# Fitting a nanobody to RsfS

How does a binder grip a surface that is part acid and part grease? Our target is the ribosomal silencing factor RsfS from a Planctomycetota bacterium. Its site combines acidic side chains and a strand's backbone, which need polar partners, with aromatic and aliphatic groups that prefer shelter from water.

The target sequence: MTSFSSRDLALHTVRLALDKGGEDVRLLQLPKGNGVADFVVIVSGRSDRNVHAIVQGIYSFCKQHHVPRMPVEGESGWMLVDCIDVIVHAFDEEKRALYDIEHLWPLARQIAYDKELKTLVDPDKAIAE

The starting nanobody: QVQLQESGGGLVQPGGSLRLSCAASGSTFRIGMMGWYRQVPGKERELVATITSRGLAMFADSARGRFTISRGNAKNTVYLQMNNLKPEDTAVYYCWSLHFGDDPDRTWGQGTQVTVSS

Predicted starting complex, target first:
């Protein structure tokens, strides 16, 4: 039971990445039937601690809202949260440049999320009491 | 309590290919990410390739386009297919694994030598 569409889940992960101080956040929509996910989010953290904070914040959000997810994976400077339909990669700048992963999916569509974020309802604030 | 065993290293001519294997044993239930580092004597270890628990592969720039990484059906084995090998690929290649979690322990194999020389 998930209350989010994969697109809404992806937008929440973008919002959370930005809220945790993430930079240069990209949202990619993968072609249907790819076998990986519907969306990939890529974000830069300002430090190892920021990378951890981004990933843990998103993991905790998914856990609280009963979103299916794998346990957190990764190493220093690159971590990820695999929420099945949405995968979030957080890097420090060195590792982001090294892997250059946004070019692994040449058929992915980059989503301009700014307007959609403005209308996105934060479920934690909307239902807090 | 996880142990890693590499195999498949050896001597190969430039332009040749090698396939490295790494088998995990012990308490493999908690293994998430696996991958390969390499080390040239006198230099720091460098990342070659990583594969997530769900099979998403990532490569360092030096490996991209020439190497592929995959996991076996049971996900306790990882393979590195290395094509179009160059002398600068000569190194000891180490398999590694990370447990799931936000502060994972890394396990290393003993390493396997790859030598690219005419």
């Amino acid at each position: 039971m998930t209350s989010f569409s994969s697109r809404d889940l992806a937008l929440h992960t973008v919002r959370l990445a930005l809220d945790k101080g993430g930079e240069d956040v990209r949202l990619l929509q993968l072609p249907k039937g790819n076998g990986v996910a519907d969306f990939v989010v890529i974000v830069s953290g300002r430090s190892d601690r920021n990378v951890h904070a981004i990933v843990q914040g998103i993991y905790s959000f998914c856990k609280q809202h009963h979103v299916p997810r794998m346990p957190v994976e990764g190493e220093s400077g690159w971590m990820l949260v695999d929420c099945i339909d949405v995968i979030v990669h957080a890097f420090d700048e060195e590792k982001r440049a090294l892997y250059d992963i946004e070019h692994l999916w040449p058929l992915a569509r980059q989503i301009a999320y700014d307007k959609e974020l403005k209308t996105l309802v934060d479920p934690d604030k909307a239902i807090a009491e | 309590q996880v142990q890693l065993q590499e195999s498949g290293g050896g001597l190969v001519q430039p332009g040749g290919s090698l396939r490295l294997s790494c088998a995990a044993s012990g308490s493999t239930f908690r293994i998430g990410m696996m991958g390969w580092y390499r080390q040239v004597p006198g230099k720091e270890r460098e990342l070659v390739a990583t594969i997530t628990s769900r099979g998403l592969a990532m490569f360092a720039d030096s490996a991209r386009g020439r190497f592929t990484i995959s996991r076996g059906n049971a996900k306790n084995t990882v393979y590195l297919q290395m094509n179009n090998l160059k002398p600068e690929d000569t190194a000891v290649y180490y398999c590694w694994s990370l447990h799931f979690g936000d502060d994972p322990d890394r396990t290393w194999g003993q390493g396997t030598q790859v030598t690219v020389s005419s």

Numbering runs sequentially along each chain, without an antibody scheme. All structures here are computed, and each effect reflects how a model scores the interface, with nothing measured. Every design is compared with the current lead, initially the starting nanobody.

## L56A

We begin in CDR2, shortening the binder's Leu56, which rests on the target's Trp105. The design ranks lower and is dropped. The model cannot place it confidently, so lost nonpolar contact is only a plausible explanation.

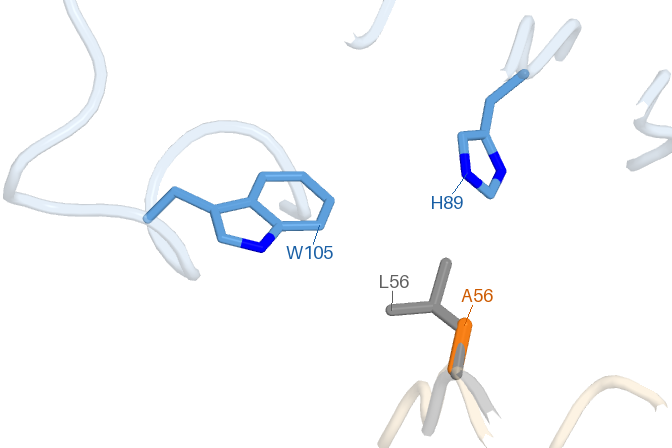
L56A overlaid on the earlier pose near target His89 and Trp105, with the old side chain gray, the new one orange and the target blue. These views use one predicted model apiece and draw its polar contacts as dashes; the text counts only contacts that most of the models share.

## R106S

In CDR3, the binder's Arg106 forms a salt bridge with the target's Glu75. Serine comes out far behind, leaving the lead unchanged. No reliable pose emerges, but a short, neutral side chain cannot supply that charge pairing.

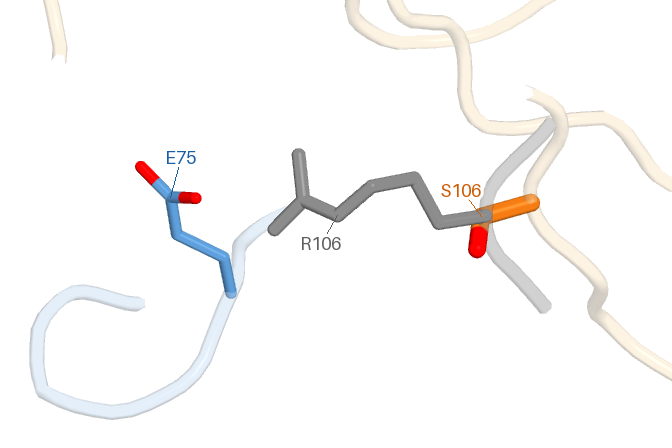
R106S overlaid on the earlier pose beside target Glu75.

## S53Y

The binder's Ser53, in CDR2, hydrogen-bonds to the target's Glu73 through both backbone and side chain. Tyrosine is superior by the score and becomes the current lead. It keeps the backbone bond and leans on the target's Met70, while the binder's Met33 gains a backbone bond to Glu73. Aromatic packing against methionine probably outweighs the lost side-chain bond.

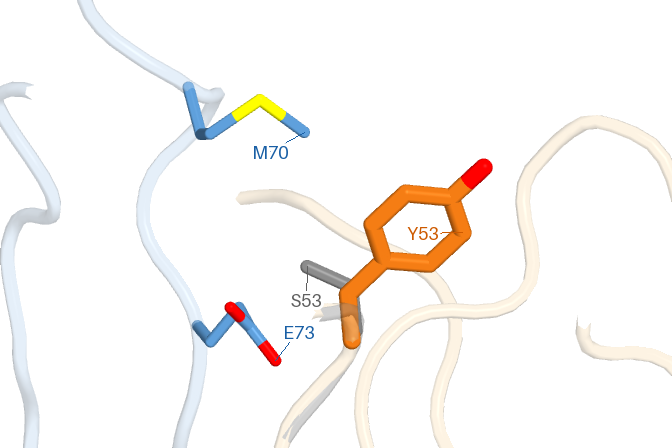
S53Y with target Met70 and Glu73.

## G101A

Now we add a methyl group to Gly101 in the binder's CDR3, which pairs backbone to backbone with the target's Val72. This is expected to hurt, and glycine stays. Alanine only grazes Val72, perhaps because the loop needs glycine's flexibility to make the bond.

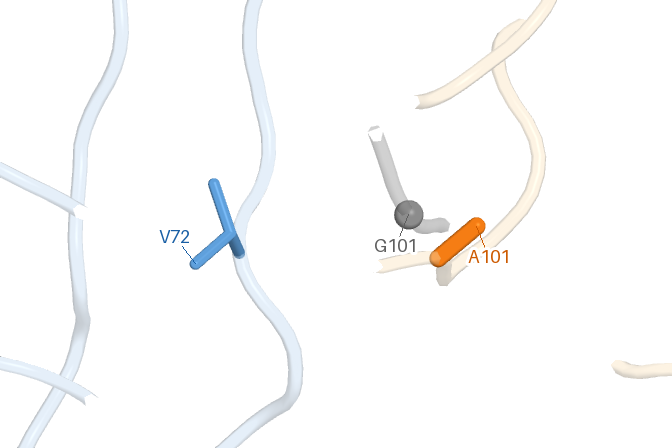
G101A beside target Val72.

## F100Y

Next door, the binder's Phe100 lies against the target's Met70, Pro71 and Glu73. Tyrosine ranks far lower and is discarded. The ring loses Met70, and the binder's Leu56 loses the target's Trp105, suggesting that the added hydroxyl shifts the fit.

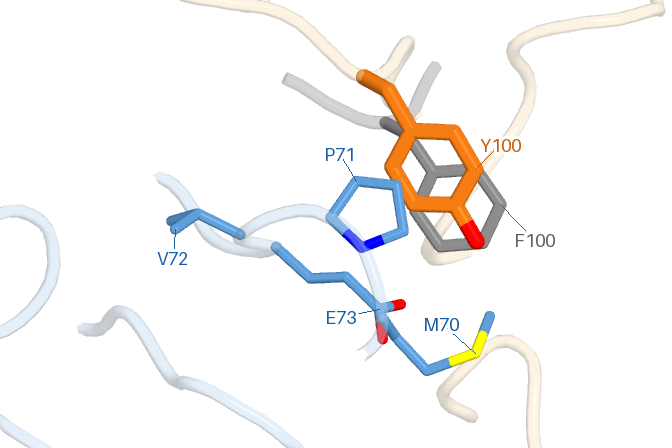
F100Y with target Met70, Pro71, Val72 and Glu73.

## G101M

Methionine gives a long side chain to the binder's Gly101, the backbone partner of the target's Val72. The design is inferior by the score, so the lead stands. Yet the bond survives, Met101 packs against the target's Pro71 and Val72, and the binder's Met58 reaches the target's His89. These contacts do not explain the decline.

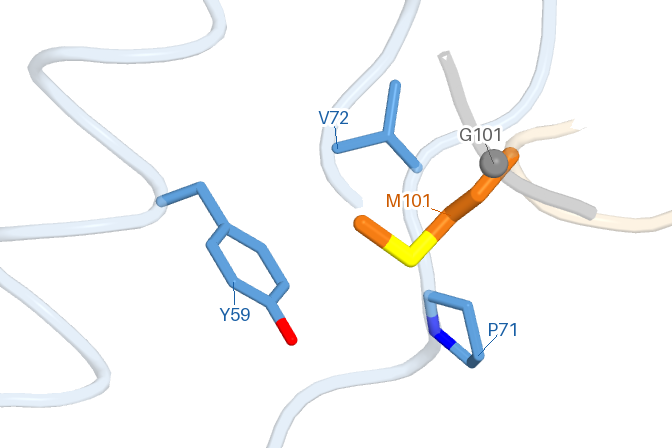
G101M with target Tyr59, Pro71 and Val72.

## L98T

The binder's Leu98, in CDR3, presses against the target's Glu75. Threonine comes out ahead in the prediction and joins Tyr53 in the current lead. It hydrogen-bonds to the backbone of the target's Gly74, and a small polar group probably suits this spot better than leucine. The gain comes although the binder's Met33 loses its backbone bond and its Arg106 now sits near the target's like-charged Lys95.

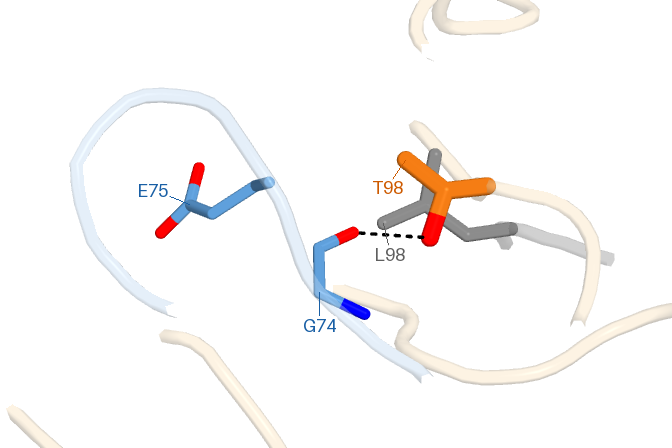
L98T with target Gly74 and Glu75.

## L56A with Thr98 present

In this lead, the binder's Leu56 touches the target's Leu104 and Trp105. Trimming it to alanine ranks lower, and leucine stays. Ala56 has no stable partner, presumably being too short. Elsewhere the binder's Leu47 gains the target's Leu98, and its Arg64 bonds to the backbone of the target's Tyr99, evidently without compensating.

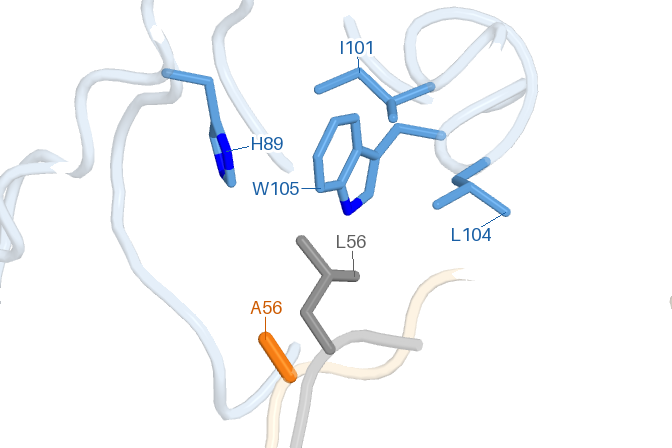
L56A with target His89, Ile101, Leu104 and Trp105.

## G101T

Threonine puts a branched side chain on the binder's Gly101, still paired with the target's Val72. It comes out behind and is set aside. The backbone bond persists, so losing it cannot explain all three replacements. A backbone shape most comfortable for glycine could.

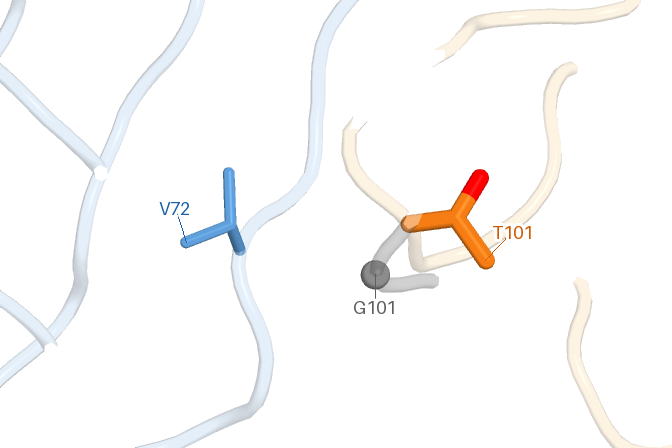
G101T beside target Val72.

## T98S

Serine removes the methyl group from the binder's Thr98, which bonds to the backbone of the target's Gly74. The prediction is about level, and the lead keeps threonine. Serine makes the same bond, suggesting that the hydroxyl matters more than the methyl.

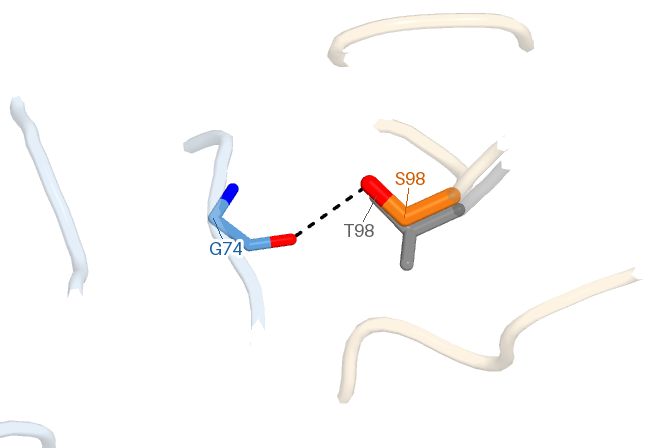
T98S beside target Gly74.

## T52V

Back in CDR2, the binder's Thr52 touches the target's Trp78 and Leu80. Similarly shaped valine ranks about the same and is not adopted. It retains Trp78 but loses Leu80, while the binder's Pro104 picks up the target's Gly74. The hydroxyl here appears dispensable.

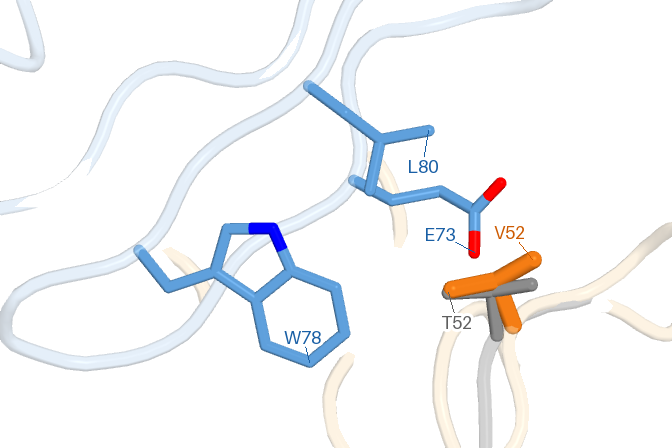
T52V with target Glu73, Trp78 and Leu80.

## M33H

In CDR1, the binder's Met33 spans the target's Glu73, Gly74, Glu75 and Trp78. Histidine is far inferior by the score, so methionine remains. With no trustworthy pose, we can only suspect that a rigid, polar ring fits this space poorly.

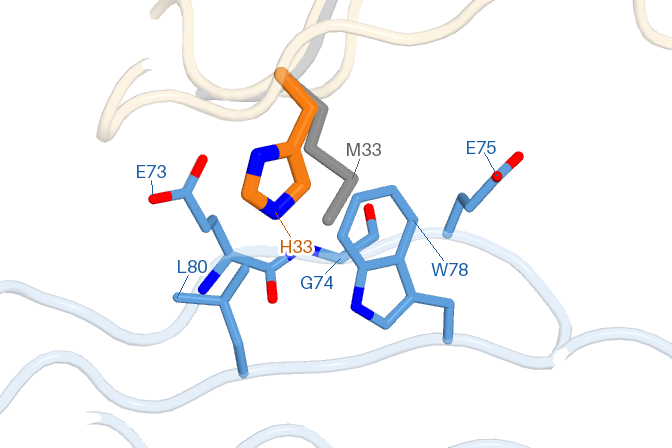
M33H overlaid on the earlier pose with target Glu73, Gly74, Glu75, Trp78 and Leu80.

## L56E

This mutation places a charge at the binder's Leu56, against the target's Leu104 and Trp105. It is expected to hurt and is not kept. Glutamate instead contacts the target's Val36 and Ile87 and hydrogen-bonds to its His89. Like alanine, it leaves Leu104 and Trp105 without leucine's cover, the likely cost.

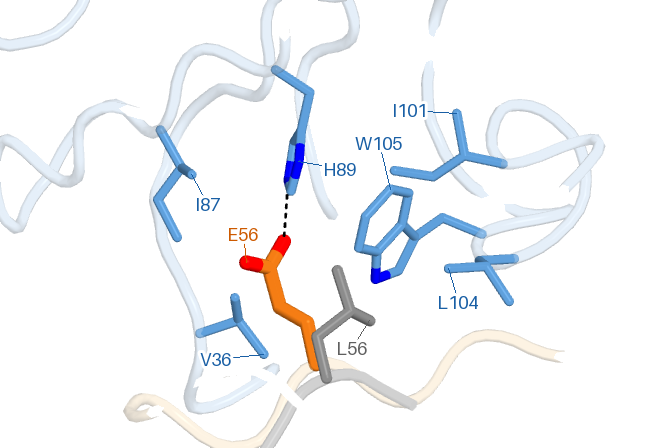
L56E with target Val36, Ile87, His89, Ile101, Leu104 and Trp105.

## F100Y with Thr98 present

The binder's Phe100 still meets the target's Met70, Pro71 and Glu73 when tyrosine is tried on this lead. The design ranks lower, and phenylalanine stays. Met70 contact disappears again, supporting the idea that the hydroxyl displaces the ring.

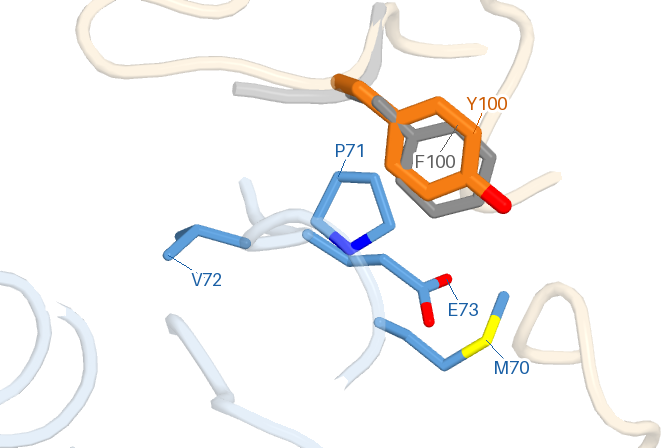
F100Y with target Met70, Pro71, Val72 and Glu73.

## M33V

Valine shortens the binder's Met33, which covers the target's Glu73 through Glu75 and Trp78. The score hardly moves, and the lead is unchanged. Val33 gives up Glu75, keeps the rest and makes a backbone bond to Glu73. Set beside histidine, this suggests that aliphatic character counts for more than length.

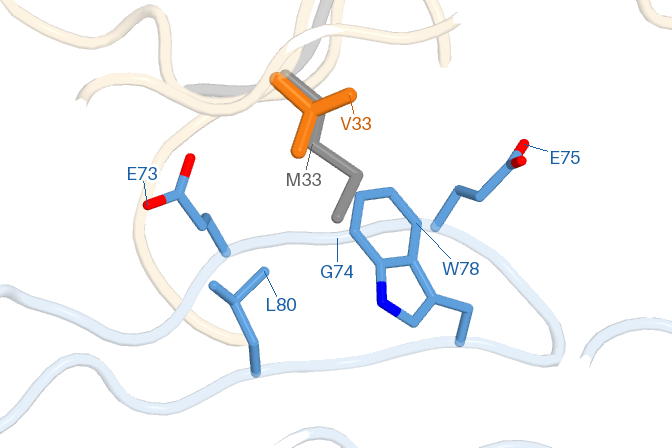
M33V with target Glu73, Gly74, Glu75, Trp78 and Leu80.

## T98E

Here an acid replaces the binder's Thr98, hydrogen-bond partner of the target's Gly74. It comes out far behind, and threonine is retained. Glu98 loses the bond and only brushes the target's Gly74 and Glu75. Extra length and repulsion from Glu75 may both contribute.

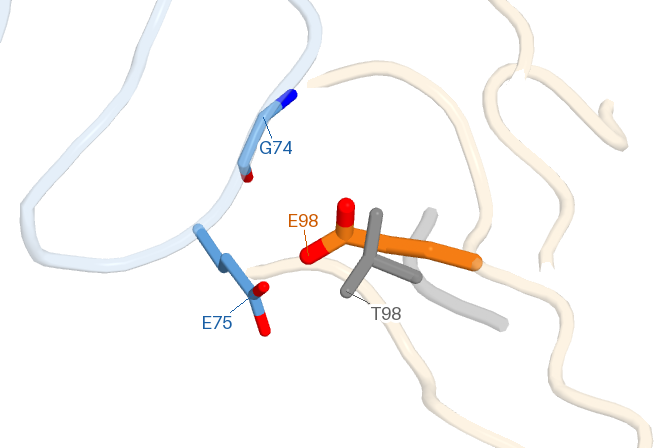
T98E with target Gly74 and Glu75.

## T50Y

The binder's Thr50, in CDR2, sits against the target's Trp78 and hydrogen-bonds to its Tyr99. Tyrosine ranks far lower and is dropped. Trp78 contact remains, but the Tyr99 bond goes, and the binder's Thr52 and Thr98 lose the target's Leu80 and Gly74, respectively. The large ring probably pries the surfaces apart.

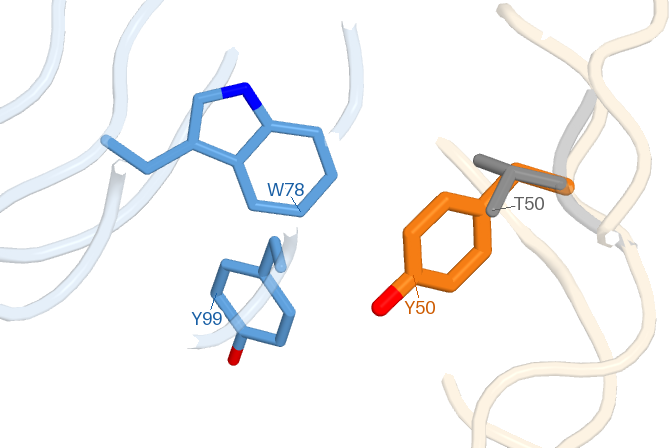
T50Y with target Trp78 and Tyr99, the old binder overlaid on the new pose.

## R106K

The binder's Arg106 pairs with the target's Glu75 but lies near its Lys95. Lysine is superior by the score and enters the lead. The salt bridge remains and the like-charge encounter disappears, while the binder's Asp102 gains a hydrogen bond and its Pro104 a packing contact, both with the target's His52. Reduced repulsion and a better-seated CDR3 could each contribute.

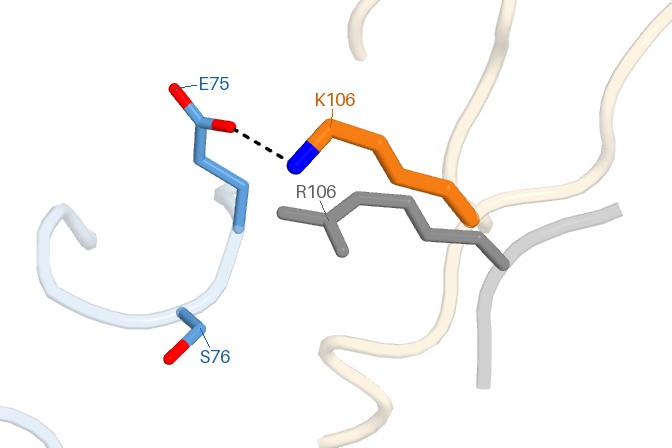
R106K with target Glu75 and Ser76.

## What RsfS asks of a binder

The best design carries S53Y, L98T and R106K. It ranks far higher than the start, although its predicted interface is only moderately confident.

The final sequence: QVQLQESGGGLVQPGGSLRLSCAASGSTFRIGMMGWYRQVPGKERELVATITYRGLAMFADSARGRFTISRGNAKNTVYLQMNNLKPEDTAVYYCWSTHFGDDPDKTWGQGTQVTVSS

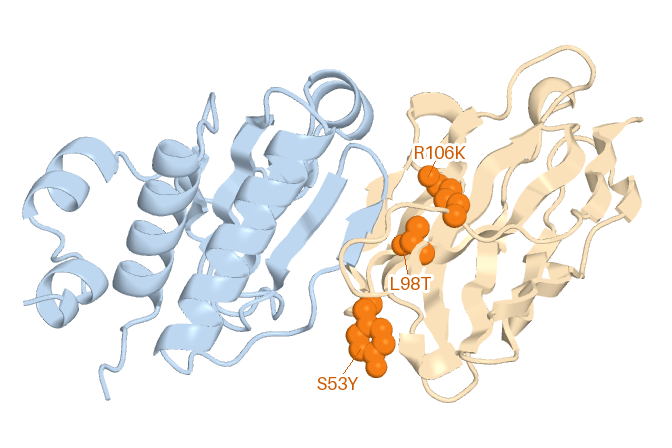
The final complex, with the target pale blue, the binder pale orange and the mutated side chains as orange spheres.

Along the target's stretch from Met70 to Glu75, the predictions favor tyrosine at binder position 53 against Met70, phenylalanine at 100 against Pro71 and Glu73, and glycine at 101 opposite Val72. They prefer a small hydroxyl side chain at 98 for Gly74 and a positive charge at 106 for Glu75, with lysine ahead of arginine.

Around the target's Trp78, they favor aliphatic methionine or valine at binder position 33 and compact threonine at 50, with threonine or valine acceptable at 52. Leucine at 56 covers the target's Leu104 and Trp105. The binder's Arg54, paired with the target's Asp82, and Met58, among nonpolar target residues, also sit in the modelled interface but remain untested.

On the binder, the predictions argue against histidine at 33, tyrosine at 50 or 100, alanine or glutamate at 56, an acid at 98, replacing glycine at 101 and removing the charge at 106.